Nanobody substitutions at the interface with a bifunctional aldehyde dehydrogenase/enoyl-CoA hydratase

The target is the bifunctional aldehyde dehydrogenase/enoyl-CoA hydratase from Pseudomonadota, or possibly one domain of it.

Target sequence: MAWFEDIEIGRVIELGSHTFTSDDIIRFAEKYDPQPFHTDPEAAKDSHFGGLVAAGWHIAAVWMKLMIGARETAPKDESKPAPDGRQAPQGGPSPGFFDLKWIKPVRAEDTISYRTTTIEKVDLKSRPYQGIIRSLNEGFNQDGELVFSFIGQGLIERCEPYAAPSEG

Starting nanobody, numbered sequentially along the chain: EVQLVESGGGLVQPGGSLTLSCAASGSVSSIGFMAWYRQAPGKKRELVAGIVGDRPTSYMDSVKGRFTISRDNAKNSVYLQMNSLRAEDTAVYYCAALSFRQTPPSYGYWGQGTLVTVSS

A model of the two together, with the target as the first chain:
């Protein structure tokens, strides 16, 4: 894992891909979003979508699965312990997300490739041992079209505490 | 498939202003991450400013309050307004974008750069 200080804005990580099979789409939707265009291929043909489509939250759930998988298979971080002896963290809780968009339908048998890009680092004056990392998360179909995006946030420990710049 | 063309560089005195432009062609999403980077001789390329959609998301500390990134999605262009220029801002400035439309997805595209020289 990395300290807040070691994370660079602009870094892109490919998270991997997932093929949304008809069976997977139906199985997820029967539990969590049982609308006919997610659960019944014949009813879906008569819908606005013209065929079976994945639930939006299914697309987001796969992002989370792939994100966690990418963390587990990443090369071990050789970040040095903090001066106070703490080891680099594996991650922290999320204070939320924003700008979630389901941009294009994900159809049965589409393969979605996901990536995450670090876009912002936020210093926390009231929590000097932590900062916020914001990331743009994107999903692309097999034709290279964007189908899914959101900006995620994570609280990440700092190696050294934040010190506000001099007023100068 | 994506091409980025920077323009607007030149010679300027300290305290002066320049506006850099980046015209993107090809499949660049209006909500994707785009950024300006710069590279001075003998130094590594560093992020100057980043934007997602039309919302600026980051600035390097030394340029905060002096530089403004903006995006005109109708013209598929990103701008960097640089005010109160200093000698240390001298560098080649690069526009960067992440394409959504390649198979497999590409990590980024870079322009050829535009030189900014700040000197008396």
């Amino acid at each position: 894992m990395a300290w807040f200080e070691d994370i660079e804005i602009g870094r892109v990580i490919e998270l991997g891909s997932h093929t949304f099979t008809s069976d997977d789409i139906i199985r997820f939707a029967e539990k969590y979003d049982p609308q006919p265009f997610h659960t019944d291929p014949e009813a879906a043909k008569d819908s606005h979508f013209g065929g079976l489509v994945a639930a939006g939250w299914h697309i987001a759930a796969v992002w989370m699965k792939l994100m966690i998988g990418a963390r587990e298979t990443a090369p071990k971080d050789e970040s040095k312990p903090a001066p106070d002896g703490r080891q680099a963290p594996q991650g922290g809780p999320s204070p939320g997300f924003f700008d979630l968009k389901w941009i294009k339908p994900v159809r049965a048998e589409d393969t979605i490739s996901y990536r995450t890009t670090t876009i912002e680092k936020v210093d926390l004056k009231s929590r000097p041992y932590q900062g916020i990392i914001r990331s743009l998360n994107e999903g692309f179909n097999q034709d290279g079209e964007l189908v899914f995006s959101f900006i995620g946030q994570g609280l990440i420990e700092r190696c050294e505490p934040y010190a506000a710049p001099s007023e100068g | 498939e994506v091409q980025l063309v920077e323009s607007g560089g030149g010679l300027v005195q300290p305290g002066g202003s320049l506006t850099l432009s980046c015209a993107a062609s090809g499949s660049v999403s209006s909500i994707g991450f785009m950024a300006w980077y710069r590279q001075a001789p003998g130094k590594k390329r560093e992020l100057v400013a980043g934007i997602v959609g039309d919302r600026p998301t980051s600035y390097m500390d030394s340029v905060k309050g002096r530089f403004t990134i903006s995006r005109d999605n109708a013209k598929n262009s990103v701008y960097l307004q640089m005010n109160s220029l200093r000698a240390e801002d001298t560098a080649v400035y690069y526009c960067a974008a992440l394409s959504f439309r390649q198979t497999p997805p590409s990590y980024g595209y870079w322009g050829q750069g535009t030189l900014v020289t700040v000197s008396s």

All structures and outcomes here are computed predictions, untested by experiment.

Trial 1 combines F33Y in CDR1 with F100L in CDR3 and ranks far worse than the starting design, which remains the incumbent. Binder F33 originally rests against target I9, G10, T117 and I119, and binder F100 against target F140 and L146. The variant cannot be placed reliably on the target, and with two largely nonpolar contacts altered at once, this trial alone implicates neither.

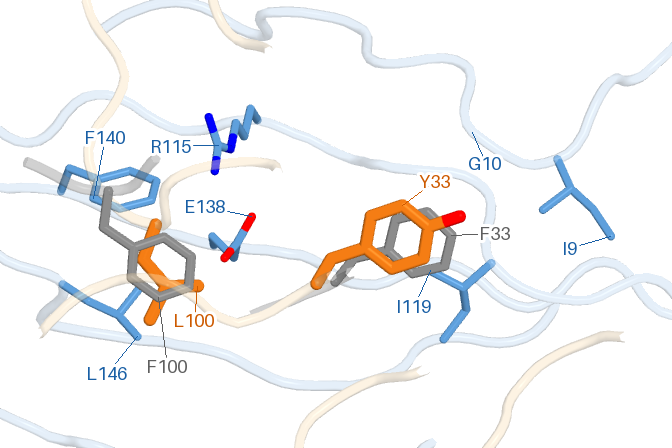
F33Y and F100L overlaid on the earlier pose near target I9, I119, F140 and L146, with old side chains gray, new ones orange and target residues blue. In every panel, a dashed line is a polar contact in that particular model; the text counts only contacts that most of the models share.

Trial 2 makes F33Y alone, which is predicted to destabilize the complex greatly. No dependable binding mode remains, so this substitution is damaging even with binder F100 intact. Tyrosine adds only a hydroxyl, which may be costly to bury near target I9 and I119 without a hydrogen-bond partner.

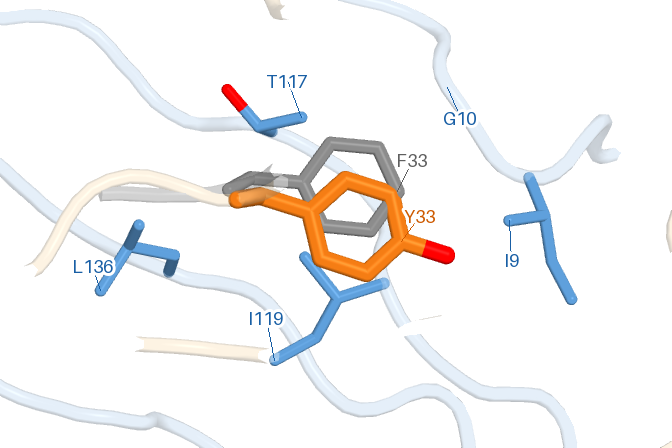
F33Y beside target I9, G10, T117, I119 and L136.

In trial 3, the CDR3 pair S99T and R101L is inferior by the score. In the incumbent, binder S99 has a backbone hydrogen bond to target R115, while binder R101 lies against target G144 and bonds with it main chain to main chain. Both bonds could in principle survive a change of side chain, and the variant's placement is too uncertain to explain the loss.

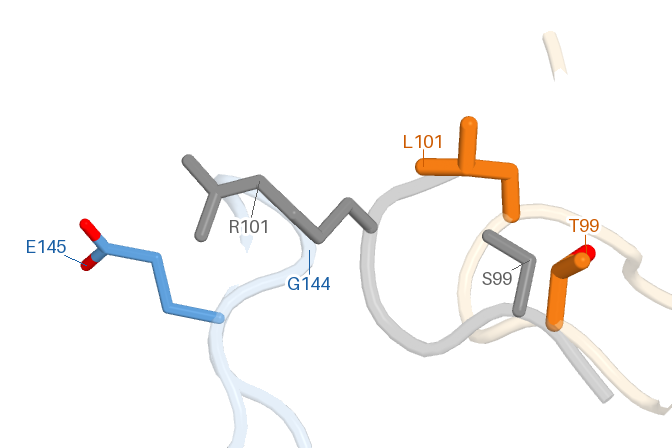
S99T and R101L with target G144 and E145.

Trial 4 pairs S29E in CDR1 with R55F in CDR2 and is expected to reduce affinity sharply. Binder S29 only grazes target L146, whereas binder R55 forms a salt bridge with target D99. The variant, which has no well-defined position, adds a negative charge at the margin and replaces the bridging arginine with a nonpolar ring. Either change could be responsible.

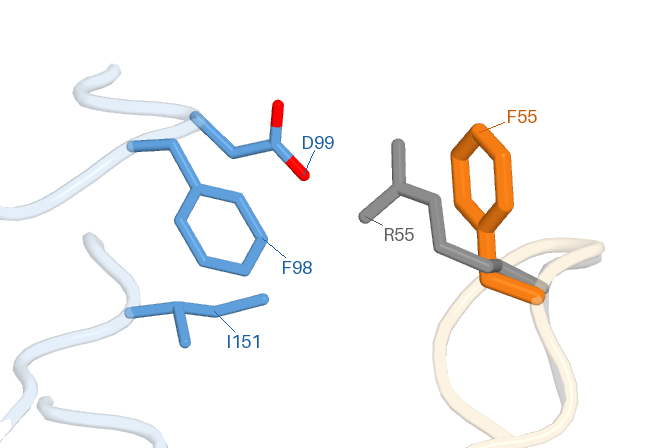
R55F overlaid on the earlier pose, with target F98, D99 and I151.

Trial 5, R55K, ranks about level with the incumbent and is not kept. Lysine retains the positive charge but makes only marginal contact with target D99 in place of the salt bridge. That particular bridge therefore seems to contribute little, and its loss alone is an unlikely explanation for trial 4.

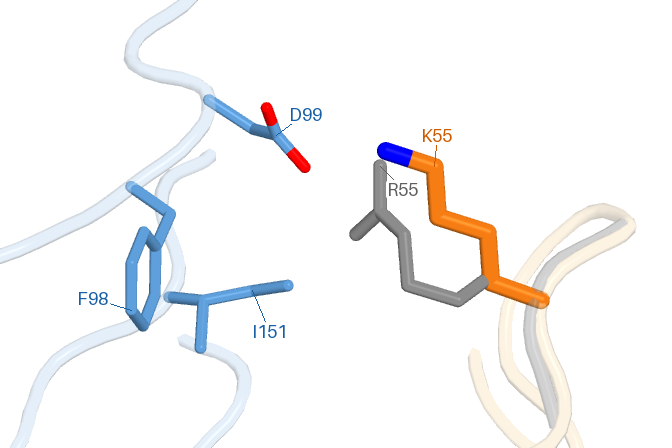
R55K near target F98, D99 and I151.

Trial 6 introduces G32V in CDR1, and the result is far inferior by the score. Binder G32 sits just within reach of target L136 and E138, and the valine variant has no credible docked arrangement. A branched side chain may crowd this spot, or the loop may need a backbone conformation that favors glycine.

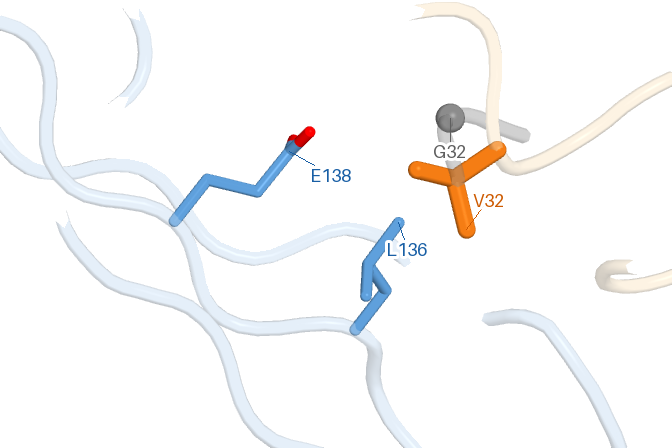
G32V with target L136 and E138.

Trial 7 combines T57R in CDR2 with S99G in CDR3 and is predicted to stabilize the complex. Binder T57 touches target I119 and hydrogen-bonds to its backbone. The new arginine still lies along I119 and also reaches target E120 to form a salt bridge, despite the like charge of target R134 nearby. Binder G99 preserves the backbone hydrogen bond to target R115. As the pose shifts, binder S58 takes up a bond to the I119 backbone, binder F100 meets target G144, and binder I31 leaves target L146. The salt bridge is a plausible source of the gain, but neither substitution is isolated. Both pass into the new incumbent.

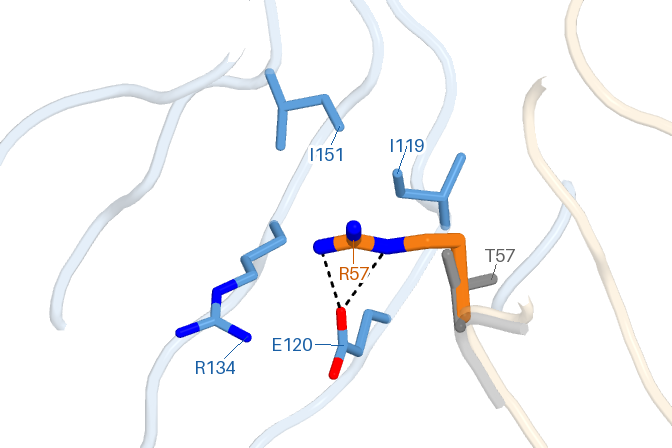
T57R among target I119, E120, R134 and I151.

Trial 8 applies R57N to this incumbent and ranks far worse. The salt bridge to target E120 and the contact with I119 disappear, and the nanobody adopts a different pose in which N57 merely brushes target D99, K101, L136 and I151. A short, neutral amide apparently cannot stand in for arginine here.

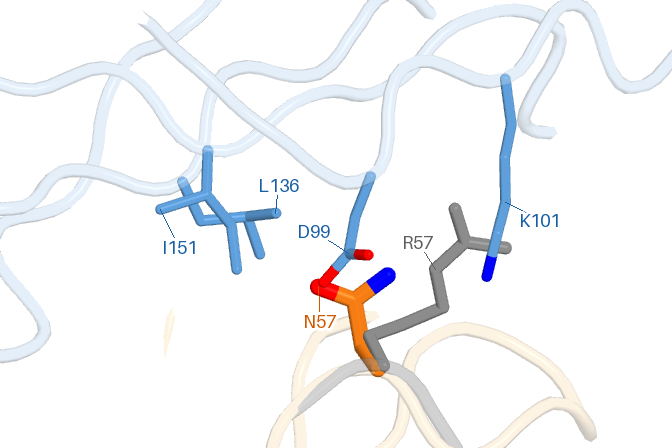
R57N with target D99, K101, L136 and I151, the old binder overlaid on the new pose.

In trial 9, F33L together with L98G is expected to reduce affinity greatly. In the incumbent, binder F33 covers target I9, T117 and I119, while binder L98 contacts target V12 and T117 and has a backbone hydrogen bond to R115. The variant cannot be positioned with confidence. Both substitutions remove nonpolar bulk around target T117, a likely cause of the loss, although their shares are unknown.

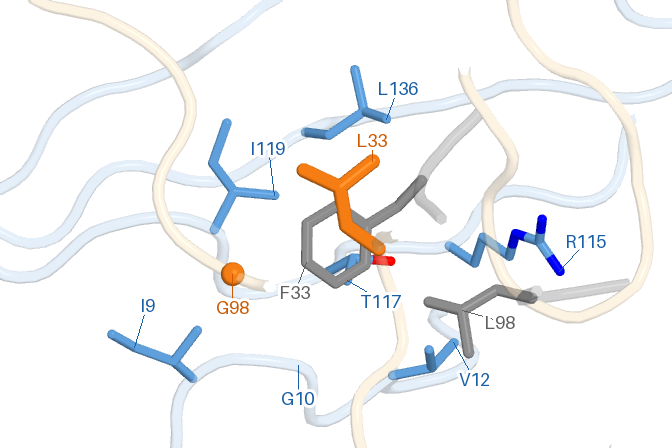
F33L and L98G with target I9, V12, R115, T117 and I119.

Trial 10, R57K, is far inferior by the score. Lysine could in principle pair with target E120 as arginine does, yet no reliable pose emerges. Positive charge alone thus seems insufficient. The longer reach and flat guanidinium group of arginine may be what lets it lie against target I119 while engaging E120.

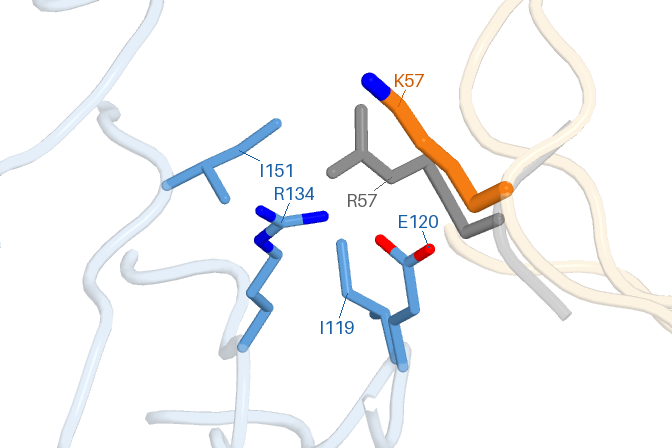
R57K near target I119, E120, R134 and I151.

Trial 11 makes F33W, which leaves the predicted stability of the complex essentially unchanged. Tryptophan keeps the contacts with target I9, T117 and I119 and adds G10, and binder I31 returns to target L146. The extra contacts bring no clear benefit, so phenylalanine stays. Since a larger ring fits here, the earlier tyrosine result more likely reflects the placement of its hydroxyl than simple bulk.

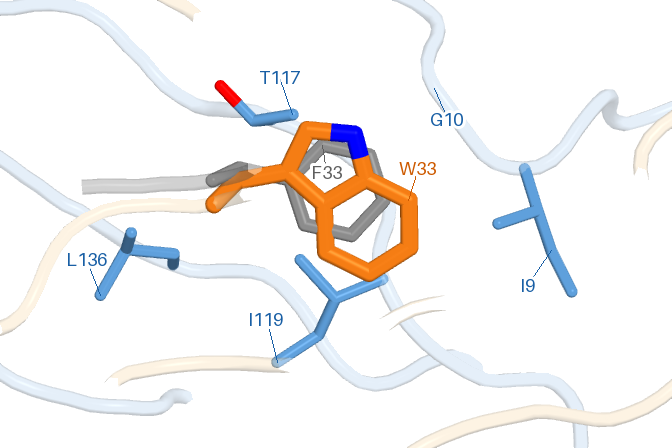
F33W beside target I9, G10, T117, I119 and L136.

Trial 12 repeats G32V, now in the presence of R57 and G99, and is predicted to destabilize the complex severely. Valine makes firmer contact with target L136 than glycine does, but binder F33 loses target I9, binder V52 loses target L136, and binder L98 loses target V12. Added bulk at this position appears to gain a local contact at the expense of the fit of all three CDRs.

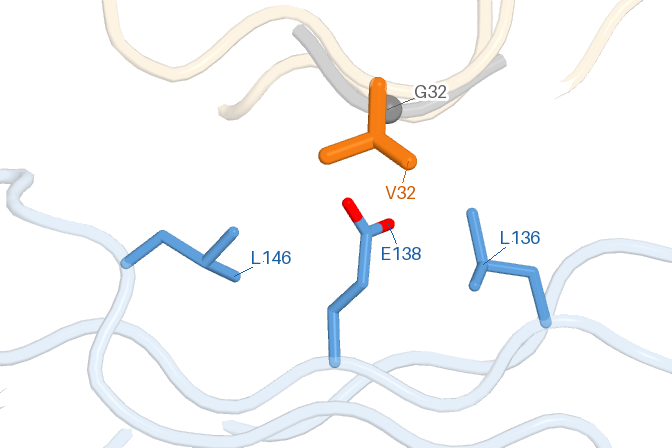
G32V with target L136, E138 and L146.

With L98W, trial 13 ranks about the same as the incumbent, which is retained. The tryptophan preserves the contact with target V12 and the backbone hydrogen bond to R115. It gives up target T117 but lies against G10 and hydrogen-bonds to its backbone, an exchange that seems roughly even.

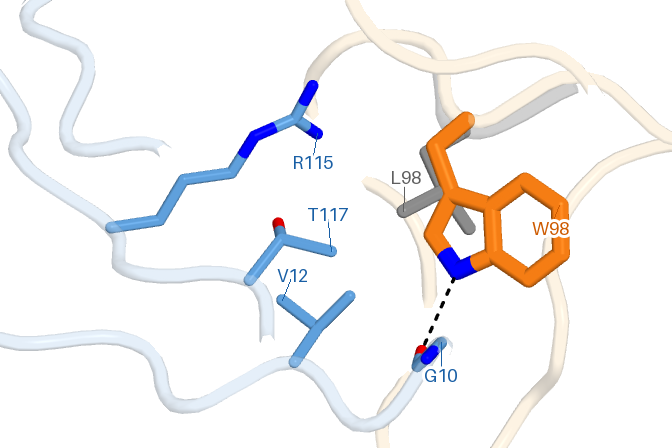
L98W near target G10, V12, R115 and T117.

Trial 14 introduces G108Y in CDR3 and is expected to enhance affinity greatly. Binder G108 has no persistent contact with the target, whereas tyrosine settles against target G10 and V12 and hydrogen-bonds to the G10 backbone. The pose shifts and more of CDR3 engages: binder F100 reaches target S113, binder P104 meets target E14, and binder S106 gains a backbone hydrogen bond to E14, although binder F33 loses target I9. Tyrosine probably suits this site because the target glycine leaves its strand accessible to both a flat ring and a polar group. G108Y joins the incumbent.

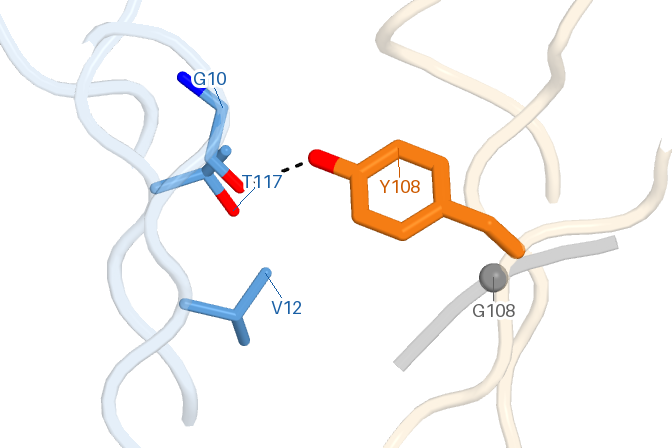
G108Y with target G10, V12 and T117.

Trial 15 combines Q102R and P104M in CDR3 and is neither superior nor inferior by the score. Binder Q102 touches target Q142 and hydrogen-bonds to the backbones of N141 and Q142, while arginine lies against target T111 and Q142 without those bonds. Methionine loses the proline's contact with target E14, and binder F100 picks up target R115. These loop positions appear tolerant, unless opposing effects cancel, and neither substitution is kept.

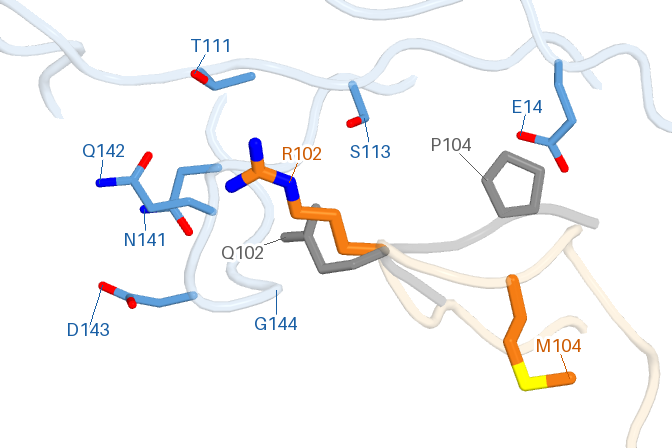
Q102R and P104M with target E14, T111, N141 and Q142.

In trial 16, F33L with S106H ranks worse. Binder F33 spans target G10, T117 and I119, but leucine reaches only I119. Histidine forfeits the hydrogen bonds that binder S106 makes to target E14 and R115. In the shifted pose, binder S58 also loses its bond to the target I119 backbone, while binder I31 gains target L146 and binder Y107 gains target V12 and E14. The new contacts evidently do not compensate, and either substitution may account for the decline.

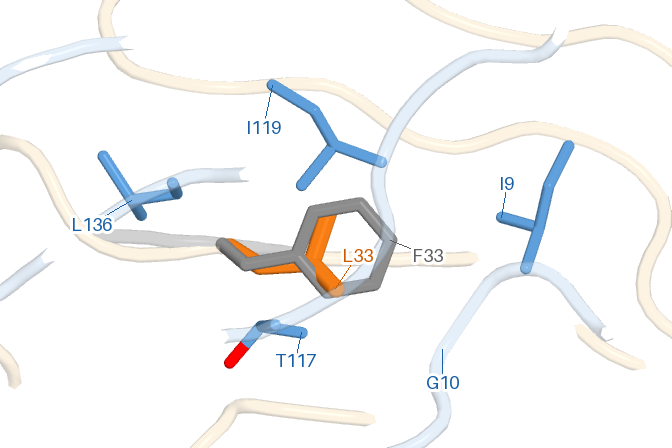
F33L beside target I9, G10, T117, I119 and L136.

Trial 17, G99N with Q102N, is expected to leave affinity about where it is. Binder N99 keeps the backbone hydrogen bond to target R115 and adds a further bond to it. Binder N102 trades target N141 and Q142 for contact with R115 and F140 and a main-chain bond to G144. Meanwhile binder F100 loses target S113 and G144, and binder P104 loses target E14. Gains and losses seem to balance, and the incumbent stands.

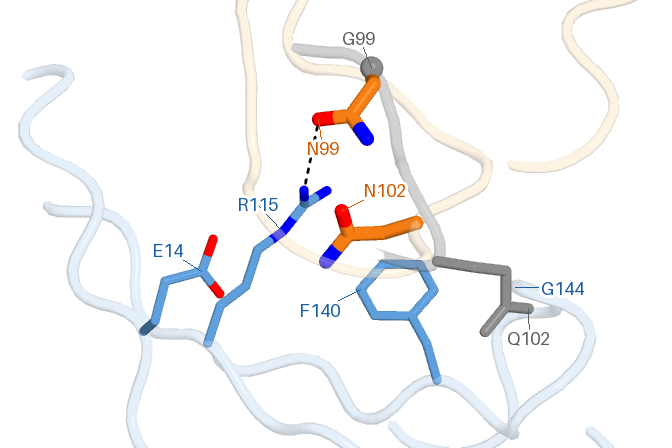
G99N and Q102N with target E14, R115, F140 and G144, the old binder overlaid on the new pose.

Trial 18 makes Y108D, which is predicted to destabilize the complex markedly. Aspartate retains none of the tyrosine's interactions with target G10 and V12. Binder P104 and S106 lose their contact and backbone bond, respectively, with target E14, and binder L98 leaves target R115. Binder I31 and F33 regain target L146 and I9. This near reversal of trial 14 suggests that the ring both binds the strand and helps seat the rest of CDR3.

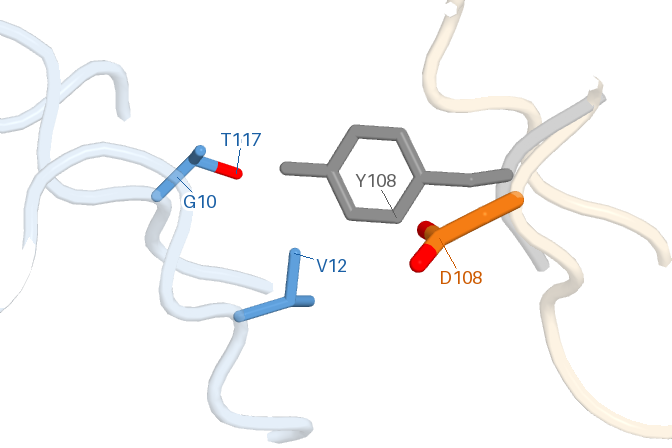
Y108D with target G10, V12 and T117.

The best design overall is the incumbent from trial 14, carrying T57R, S99G and G108Y. It ranks far better than the start, and its interface is predicted with confidence.

Final sequence: EVQLVESGGGLVQPGGSLTLSCAASGSVSSIGFMAWYRQAPGKKRELVAGIVGDRPRSYMDSVKGRFTISRDNAKNSVYLQMNSLRAEDTAVYYCAALGFRQTPPSYYYWGQGTLVTVSS

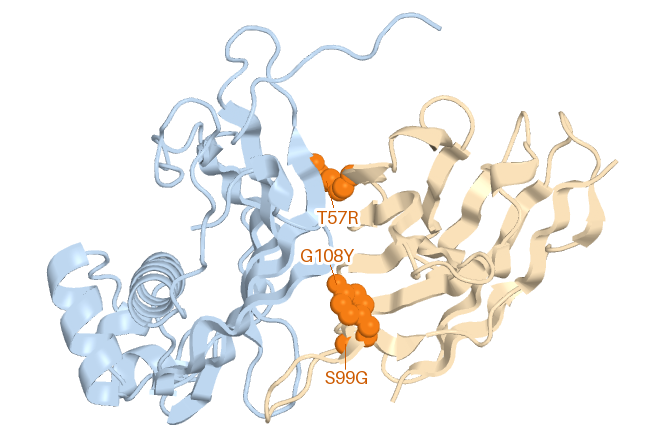
The final complex, with the target pale blue, the binder pale orange and the side chains that differ from the start as orange spheres.

The predictions favor a binder that covers the target's strand residues G10, V12, T117 and I119 with aromatic and other nonpolar side chains. Tyrosine at binder position 108 gives the clearest single gain. Binder position 33 favors phenylalanine or tryptophan, and position 98 accepts leucine or tryptophan. Beside this patch, arginine is strongly preferred to lysine or asparagine at binder position 57, where in the final model it lies along target I119 and forms salt bridges with target D99 and E120.

Binder F100 against target F140, and hydrogen bonds from binder G99 and S106 to target R115 and from S106 to target E14, extend the modelled interface, although these positions are varied only in pairs. There appears to be latitude for lysine at binder position 55 and for some changes at 99, 102 and 104. The predictions disfavor valine in place of binder G32, tyrosine at 33, aspartate at 108, and shrinking 33 and 98 together. They also suggest judging each new contact by its effect on the whole interface, since a local gain can displace contacts elsewhere.